# Side-chain replacements in a minibinder against a Streptomyces peptidase M23 domain

The target is a peptidase M23 domain-containing protein from Streptomyces.

Target sequence: MHTTTTFLLALLTLWPVGPPPPDVVRGWHPPAGPYAPGHRGVDLAAPEGTTVLAPAAGTVTFAGPVGGRGAVTLTLSGTGTPPLRTTFTPVTPLVKPGDRVPAGTPLARVSPGTHCPRTCLHWGLLRDRTYLDPLRLLHRSPSRLLPLRR

Starting minibinder: QHDRYVERRLRRERRRYMRELRLLERLYRRLERIYRRMKRAAKRNPSRRMRRRIRKIQRELHDVRLMIVDLAIELVELEPERKRLRRRRRQ

This is the structural model for those sequences.
């Protein structure tokens, strides 16, 4: 079961916006410390109303307003302990907490933001409060095992 | 006794996150006021220098908002675990 789930997750990773793949307006730039400057995810060019898709299978663990704007968080299946979580904002959710979704499921629609020069979608990826580059989801191979043997 | 240790740890984390959240919310509101003022000024007198300043503060607002979003979600996800531990301890 766990092997099958991991294989499907790695095989069915998708851009959350598109096709075509969106412009990355601002890339991931990890901060030197918890409150240091940086960018804790990526910003994707996405007009208001654009449908946001699950980039991989998971369970919706948050869908609702935060600071007056919507966010959706998906806890990804088969990603270890603690699992990876991915967050999208600003959005209007199409899903509810507890929903189990395959990759490609519509999660939300991009809503207006006041903080990008043009409308953009923030895409974040976390493991246990550590920010990771979400673009790595798109480059992972489900069948590639990285041996640590020497 | 393990439940008591975990509950105390979760309570301390919640208090820390709440303090951080309040600070970030104050910063966000201050930056938003500056941004609105700069946007109005740029409407009256557009310039490349003013546009660059507006973009810089937009990025700062974006970064602060993202920290608020992540922190708020962590707080929401802590609450069910805290409730479960409290109910089990009292039973």
């Amino acid at each position: 079961m766990h092997t099958t789930t991991t294989f499907l997750l790695a095989l069915l990773t998708l851009w959350p916006v598109g096709p075509p793949p969106p412009d990355v307006v601002r890339g991931w730039h990890p901060p030197a410390g918890p409150y240091a400057p940086g960018h804790r995810g990526v910003d994707l060019a996405a007009p208001e109303g654009t449908t946001v898709l699950a980039p991989a299978a998971g369970t919706v663990t948050f869908a609702g307003p935060v600071g007056g704007r919507g966010a959706v968080t998906l806890t990804l299946s088969g990603t270890g302990t603690p699992p990876l979580r991915t967050t999208f904002t600003p959005v209007t959710p199409l899903v509810k907490p507890g929903d189990r979704v395959p990759a490609g499921t519509p999660l939300a629609r991009v809503s207006p933001g006041t903080h990008c020069p043009r409308t953009c979608l923030h895409w974040g990826l976390l493991r246990d409060r550590t920010y990771l580059d979400p673009l790595r989801l798109l480059h992972r191979s489900p069948s590639r095992l990285l041996p640590l043997r020497r | 006794q393990h439940d008591r240790y975990v509950e105390r740890r979760l309570r301390r984390e919640r208090r820390r996150y709440m303090r951080e959240l309040r600070l970030l919310e104050r910063l966000y509101r201050r930056l938003e006021r500056i941004y609105r003022r700069m946007k109005r000024a740029a409407k009256r007198n557009p310039s490349r220098r003013m546009r660059r300043r507006i973009r810089k503060i937009q990025r700062e607002l974006h970064d602060v908002r993202l920290m608020i979003v992540d922190l708020a979600i962590e707080l929401v996800e802590l609450e069910p675990e805290r409730k479960r531990l409290r109910r089990r301890r009292r039973q």

All structures and binding effects described here are predicted by computation, not measured in a laboratory.

## 1. Mutant E13→A/L61→V/D63→E

Compared with the starting design, our baseline, E13→A/L61→V/D63→E is predicted to be neutral. On the binder's first helix, A13 gives up a salt bridge to target R129. On the second, position 61 makes no stable contact either way, while the longer E63 trades target R26 for a salt bridge and backbone hydrogen bond with R40, also resting against H39. Gains and losses may cancel.

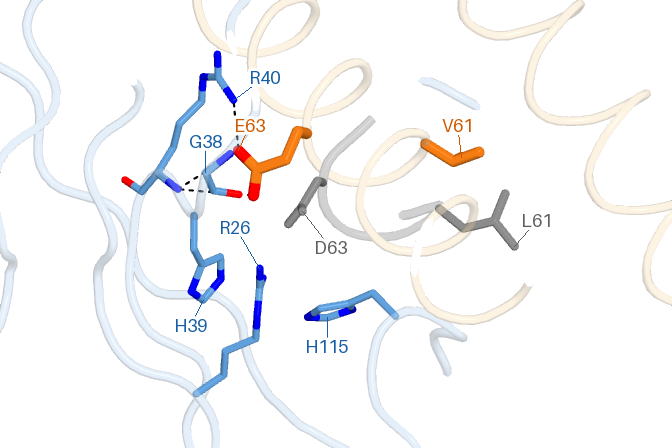
D63→E and L61→V near target R26, H39, R40 and H115, with old side chains gray, new ones orange and target residues blue. Dashes in these pictures mark polar contacts in a single prediction; only those that persist from model to model count as bonds in the text.

## 2. Mutant Y35→Q

With Y35→Q in the binder's first helix, the modelled interaction is essentially unchanged. The tyrosine only grazes target T114, and glutamine finds no lasting partner, so the ring probably contributes little. Binder Y17 also loses its hydrogen bond to target R129 at no evident cost.

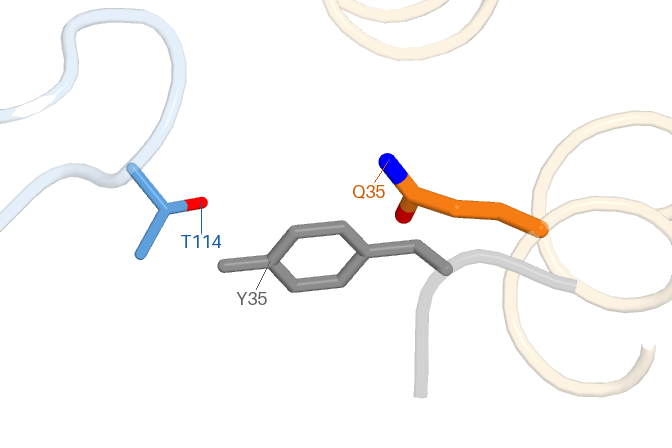
Binder Y35→Q beside target T114.

## 3. Mutant Y28→W

Y28→W leaves predicted binding about where it was. The first-helix tyrosine hydrogen-bonds to target R69, whereas tryptophan lacks the hydroxyl and makes no persistent contact. Binder H62 also stops leaning on target H122. Neither contact seems essential in this pose.

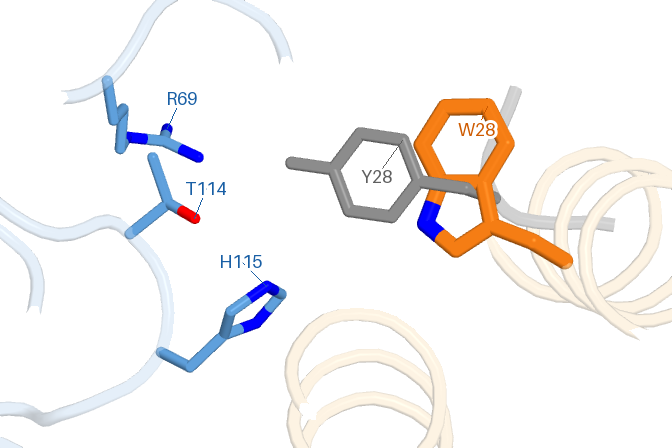
Y28→W with target R69, T114 and H115.

## 4. Mutant I68→V/E74→K/E77→V

The second-helix combination I68→V/E74→K/E77→V is predicted to be neutral. Binder residue 68 brushes target V66 before and after. Both glutamates give up salt bridges to target R85: V77 has no firm contact, and K74 lies against target R129 with its positive charge near R85. This tolerance suggests that pairing with R85 matters little, perhaps because water competes for such charges.

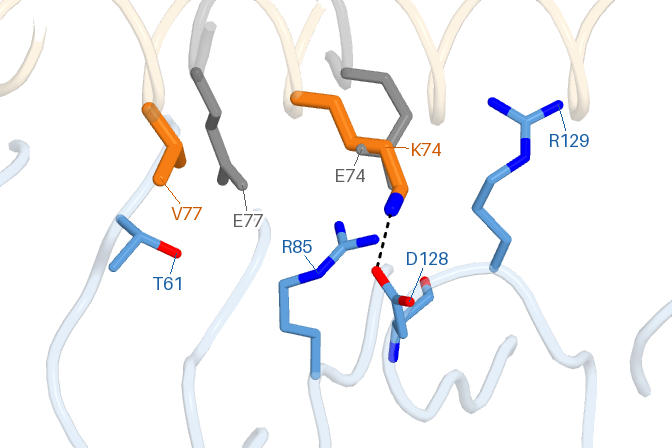
E74→K and E77→V near target T61, R85, D128 and R129.

## 5. Mutant R55→N/L61→I/E77→K

R55→N/L61→I/E77→K makes no appreciable difference to the modelled interaction. Binder position 55 stays out of steady contact, and I61 just reaches target H115. K77 turns a salt bridge with target R85 into a meeting of like charges, further suggesting that position 77 need not be acidic.

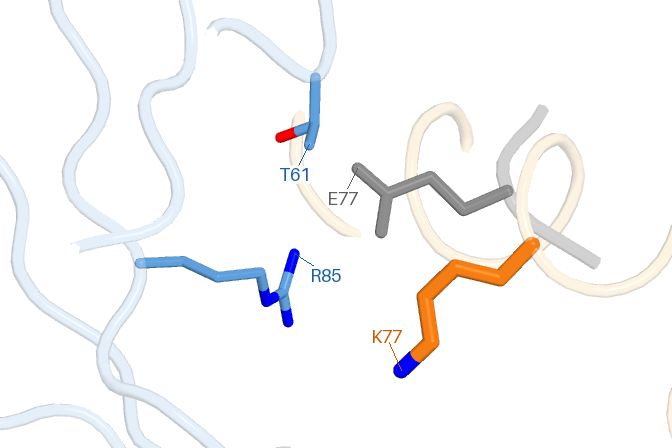
E77→K beside target T61 and R85.

## 6. Mutant L61→Q/H62→Y/E74→Y

For L61→Q/H62→Y/E74→Y, the predicted effect is neutral. Binder Q61 has no regular partner. Y62 behaves much like the histidine, lying against target D43, H115 and H122 and hydrogen-bonding to D43, and it adds a hydrogen bond to H122. Y74 exchanges the salt bridge to target R85 for packing against R129. One polar ring apparently stands in for another at 62.

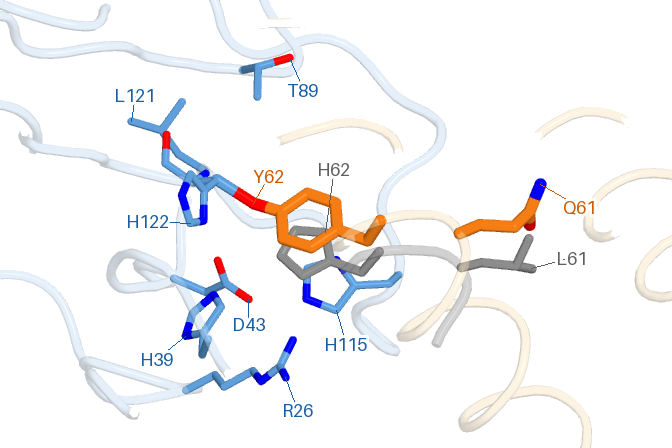
H62→Y and L61→Q near target D43, H115 and H122.

## 7. Mutant D63→G/R65→I/L66→E

The modelled interaction gets weaker with D63→G/R65→I/L66→E. In the baseline, binder D63 pairs with target R26, R65 lies along R69 and hydrogen-bonds to T89, and L66 rests on H122. The mutant cannot be placed reliably, so its contacts are unknown. Glycine may loosen the helix, and glutamate may sit poorly where leucine packed, but no single replacement can be blamed.

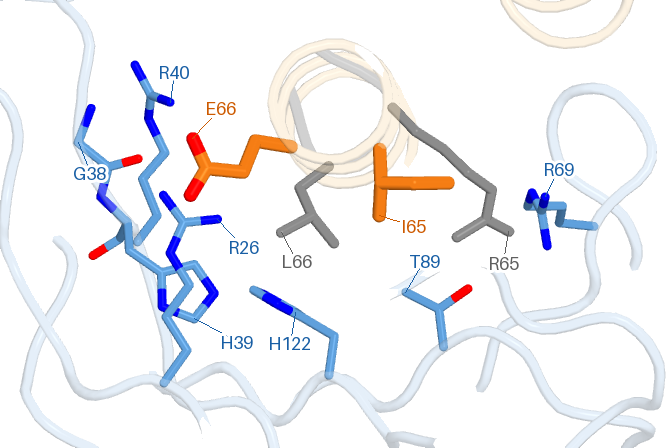
L66→E and R65→I with target R69, T89 and H122.

## 8. Mutant E13→Q

E13→Q is predicted to be neutral. Removing the charge ends the salt bridge to target R129, and binder Y17 loses its hydrogen bond there too. Binder E20 pairs with that arginine instead, which may compensate. As the earlier alanine suggested, position 13 seems not to need an acid.

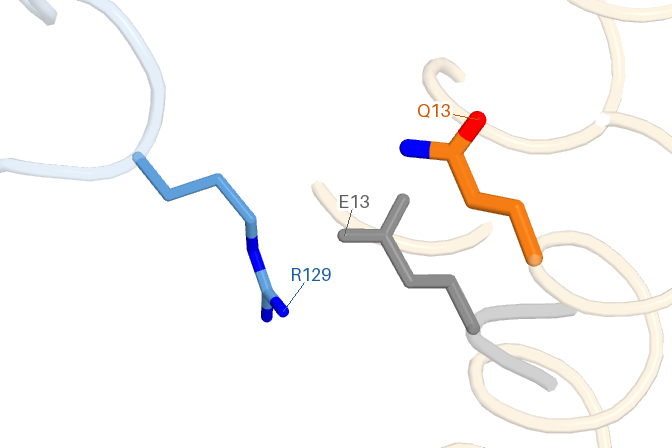
E13→Q beside target R129.

## 9. Mutant E20→W/H62→R/D63→W

The prediction for E20→W/H62→R/D63→W is deleterious. Baseline E20 hydrogen-bonds to target Y35, H62 fits among target D43, H115 and H122, and D63 pairs with R26. No trustworthy binding mode emerges for the mutant. Each replacement adds bulk and makes the binder more positive, so crowding or repulsion from the target's arginines is plausible, though the effects cannot be separated.

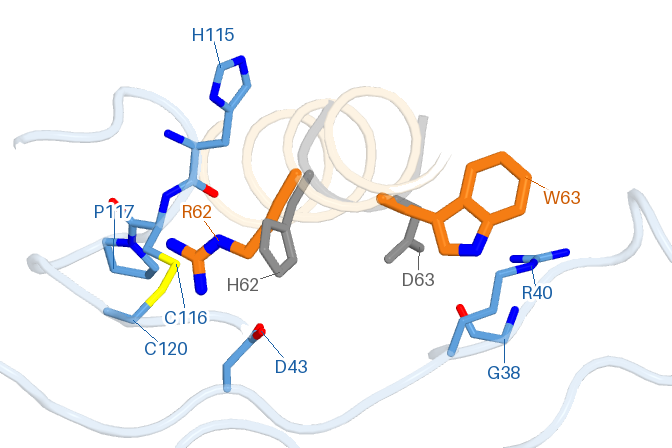
H62→R and D63→W, overlaid on the baseline's pose, near target R40, D43 and H115.

## 10. Mutant Y35→H/L66→N/V69→I

Y35→H/L66→N/V69→I weakens the modelled interaction and leaves the binder's placement uncertain. Binder Y35 is peripheral and has already tolerated glutamine, so suspicion falls on the second helix, where L66 meets target H122 and V69 meets target V66. Asparagine offers less packing surface than leucine, and isoleucine needs more room than valine. Either could matter.

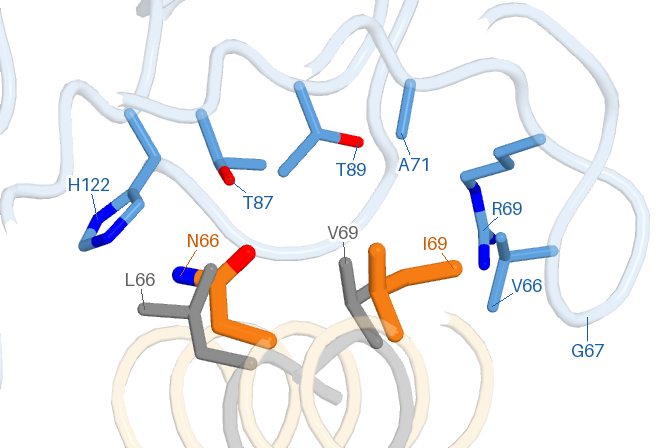
V69→I and L66→N, superimposed on the baseline's pose, with target V66, T87, T89 and H122.

## 11. Mutant H62→D

With H62→D alone, the modelled interaction gets much stronger, and this mutant becomes the baseline. Histidine hydrogen-bonded to target D43 and lay against H115 and H122. Aspartate keeps the H122 contact but brings its negative charge close to D43, so the local contacts do not explain the gain.

The whole binder shifts, however. Its E20 pairs with target R129 as Y17 lets go, Y28 settles against target G67, and D63 leaves target R26 for H39. A short acid may allow better seating on this arginine- and histidine-rich surface. That inference fits the earlier results with bulky tyrosine and arginine, although both came with other replacements.

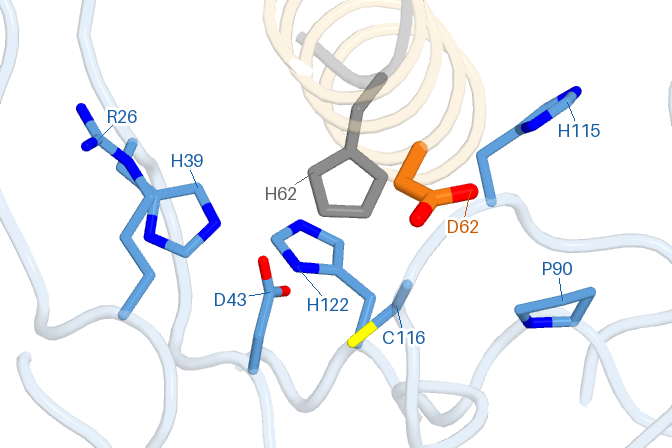
H62→D among target R26, H39, D43, H115 and H122.

## 12. Mutant R59→D/L66→H/E77→L

R59→D/L66→H/E77→L is predicted to be beneficial and joins H62→D in the new baseline. Binder R59 faced the like charge of target R26, whereas D59 forms a salt bridge with it and hydrogen-bonds to H115. Binder L66 lay against target T87, H122 and G124, while H66 both packs against and hydrogen-bonds to H122. L77 only skims target T61 and R85.

The pose moves again: binder D62 transfers from target H122 to H115, and E60 reaches target P37. Turning repulsion into attraction at 59 is an appealing explanation, but the credit belongs to the replacements together.

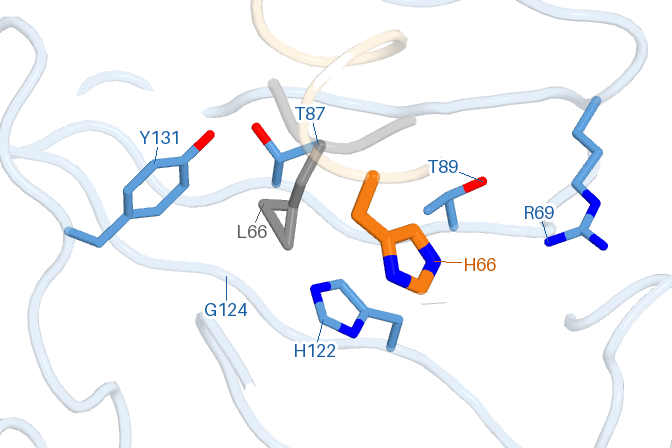
L66→H with target T87, T89, H122 and G124.

## 13. Mutant R65→H/L71→T/E74→D

Against this baseline, R65→H/L71→T/E74→D is predicted to be neutral. Binder H65 removes a full positive charge from beside target R69 while touching R69 and G67. T71 drops a marginal contact with target R129, and D74 forms salt bridges with R85 and R129. The charges look better matched, yet bring no net gain, perhaps because binder D62 loses its hydrogen bond to target H115.

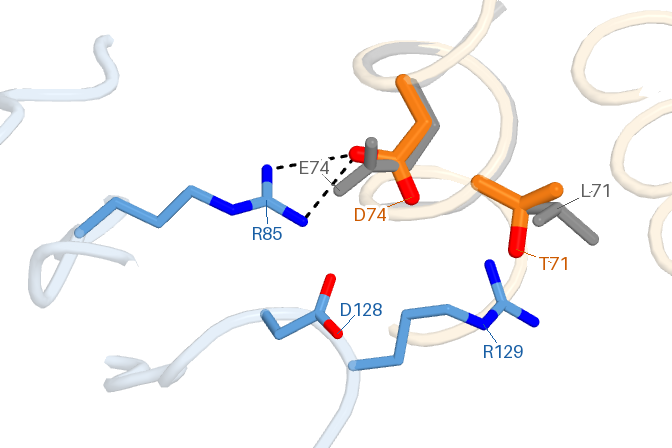
E74→D and L71→T near target R85, D128 and R129.

## 14. Mutant R44→A

Predicted binding holds steady with R44→A. Neither arginine nor alanine engages the target from this first-helix position. The hydrogen bond from binder D62 to target H115 disappears here too, which suggests that it is easily broken and contributes little by itself.

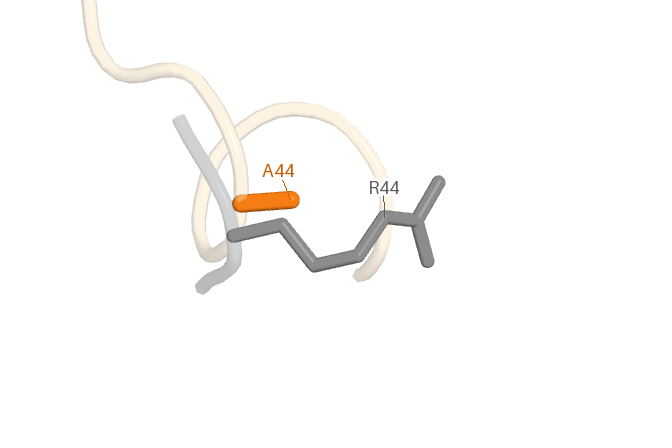
Binder R44→A, with no target residue close enough to draw.

## 15. Mutant Q58→D/D63→S/D70→N

Q58→D/D63→S/D70→N is predicted to be strongly deleterious. Binder D58 keeps its contact with target H115 and adds a hydrogen bond. D63 had come to grip target R40 through packing, a salt bridge and a hydrogen bond to its backbone, whereas S63 offers only hydrogen bonding. N70 still bonds to target Y131 but no longer rests on L126. Binder E60 also leaves target P37.

Hydrogen bonds survive at the replaced sites, so lost charge and packing at 63 and 70 are the likelier causes, in unknown proportions.

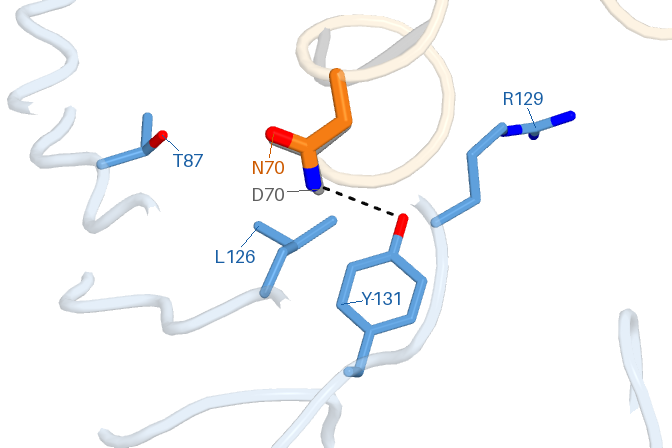
D70→N near target T87, L126, R129 and Y131.

## 16. Mutant E20→L/E60→D/V69→L

The modelled interaction gets far weaker with E20→L/E60→D/V69→L, and no dependable pose is found. In the baseline, binder E20 scarcely reaches target Y35, E60 lies on target P37, and V69 fits against target V66. The shorter D60 might fall short, or the larger L69 might crowd its site. Both enlargements of V69 have accompanied weaker predictions, though neither was tested alone.

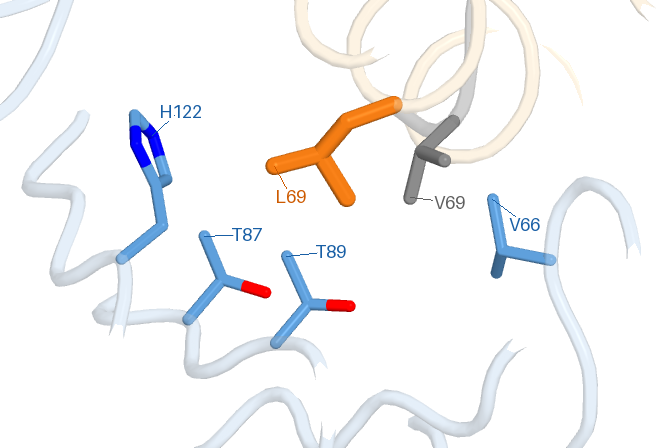
V69→L with target V66, T87, T89 and H122.

## 17. Mutant E20→M/D59→Y/A72→S

E20→M/D59→Y/A72→S is predicted to be deleterious. Binder M20 and S72 make closer contact with target Y35 and V66, respectively. Y59 still lies against target R26 and hydrogen-bonds to it through the backbone, but loses the salt bridge and the bond to H115. The binder shifts, with Y28 and L61 now meeting target H115, D62 leaving it, and E60 leaving P37. The new contacts apparently fail to compensate, consistent with a useful role for the acid at 59.

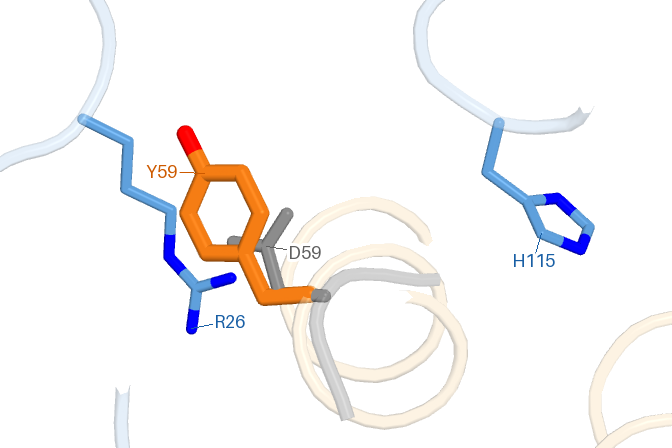
D59→Y beside target R26 and H115.

## What this target wants from a binder

The best design is mutant 12, which carries R59→D/H62→D/L66→H/E77→L and is predicted, with a confidently modelled interface, to bind much more strongly than the starting design.

Final sequence: QHDRYVERRLRRERRRYMRELRLLERLYRRLERIYRRMKRAAKRNPSRRMRRRIRKIQDELDDVRHMIVDLAIELVLLEPERKRLRRRRRQ

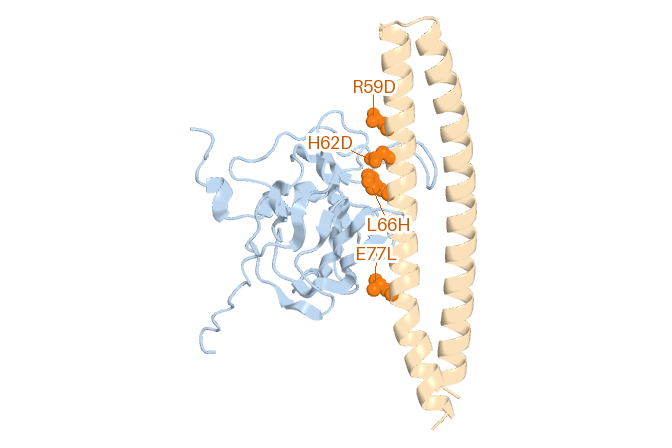
The final complex, with the target pale blue, the binder pale orange and the side chains that differ from the start as orange spheres.

The predictions favor an interface carried by the binder's second helix, with an acidic stretch facing the target's arginines and histidines. Aspartate at 62, beside target H115, has the clearest support, as the only beneficial replacement tested alone. Evidence from combinations favors an acid at 59 for target R26 and another at 63 for R40.

Further along, the favored design has histidine at 66 to pack and hydrogen-bond with target H122, and aspartate at 70 against target L126 and Y131. Binder V69, I73 and V76 cover the hydrophobic patch of target V66 and F62, although 73 and 76 were never varied. Positions 13, 28, 35, 44, 61, 74 and 77 appear tolerant, even where they form salt bridges or hydrogen bonds.

On the evidence of combined replacements, the predictions disfavor removing the acids at 59, 63 and 70, placing arginine at 62, using glutamate or asparagine at 66, and enlarging valine 69.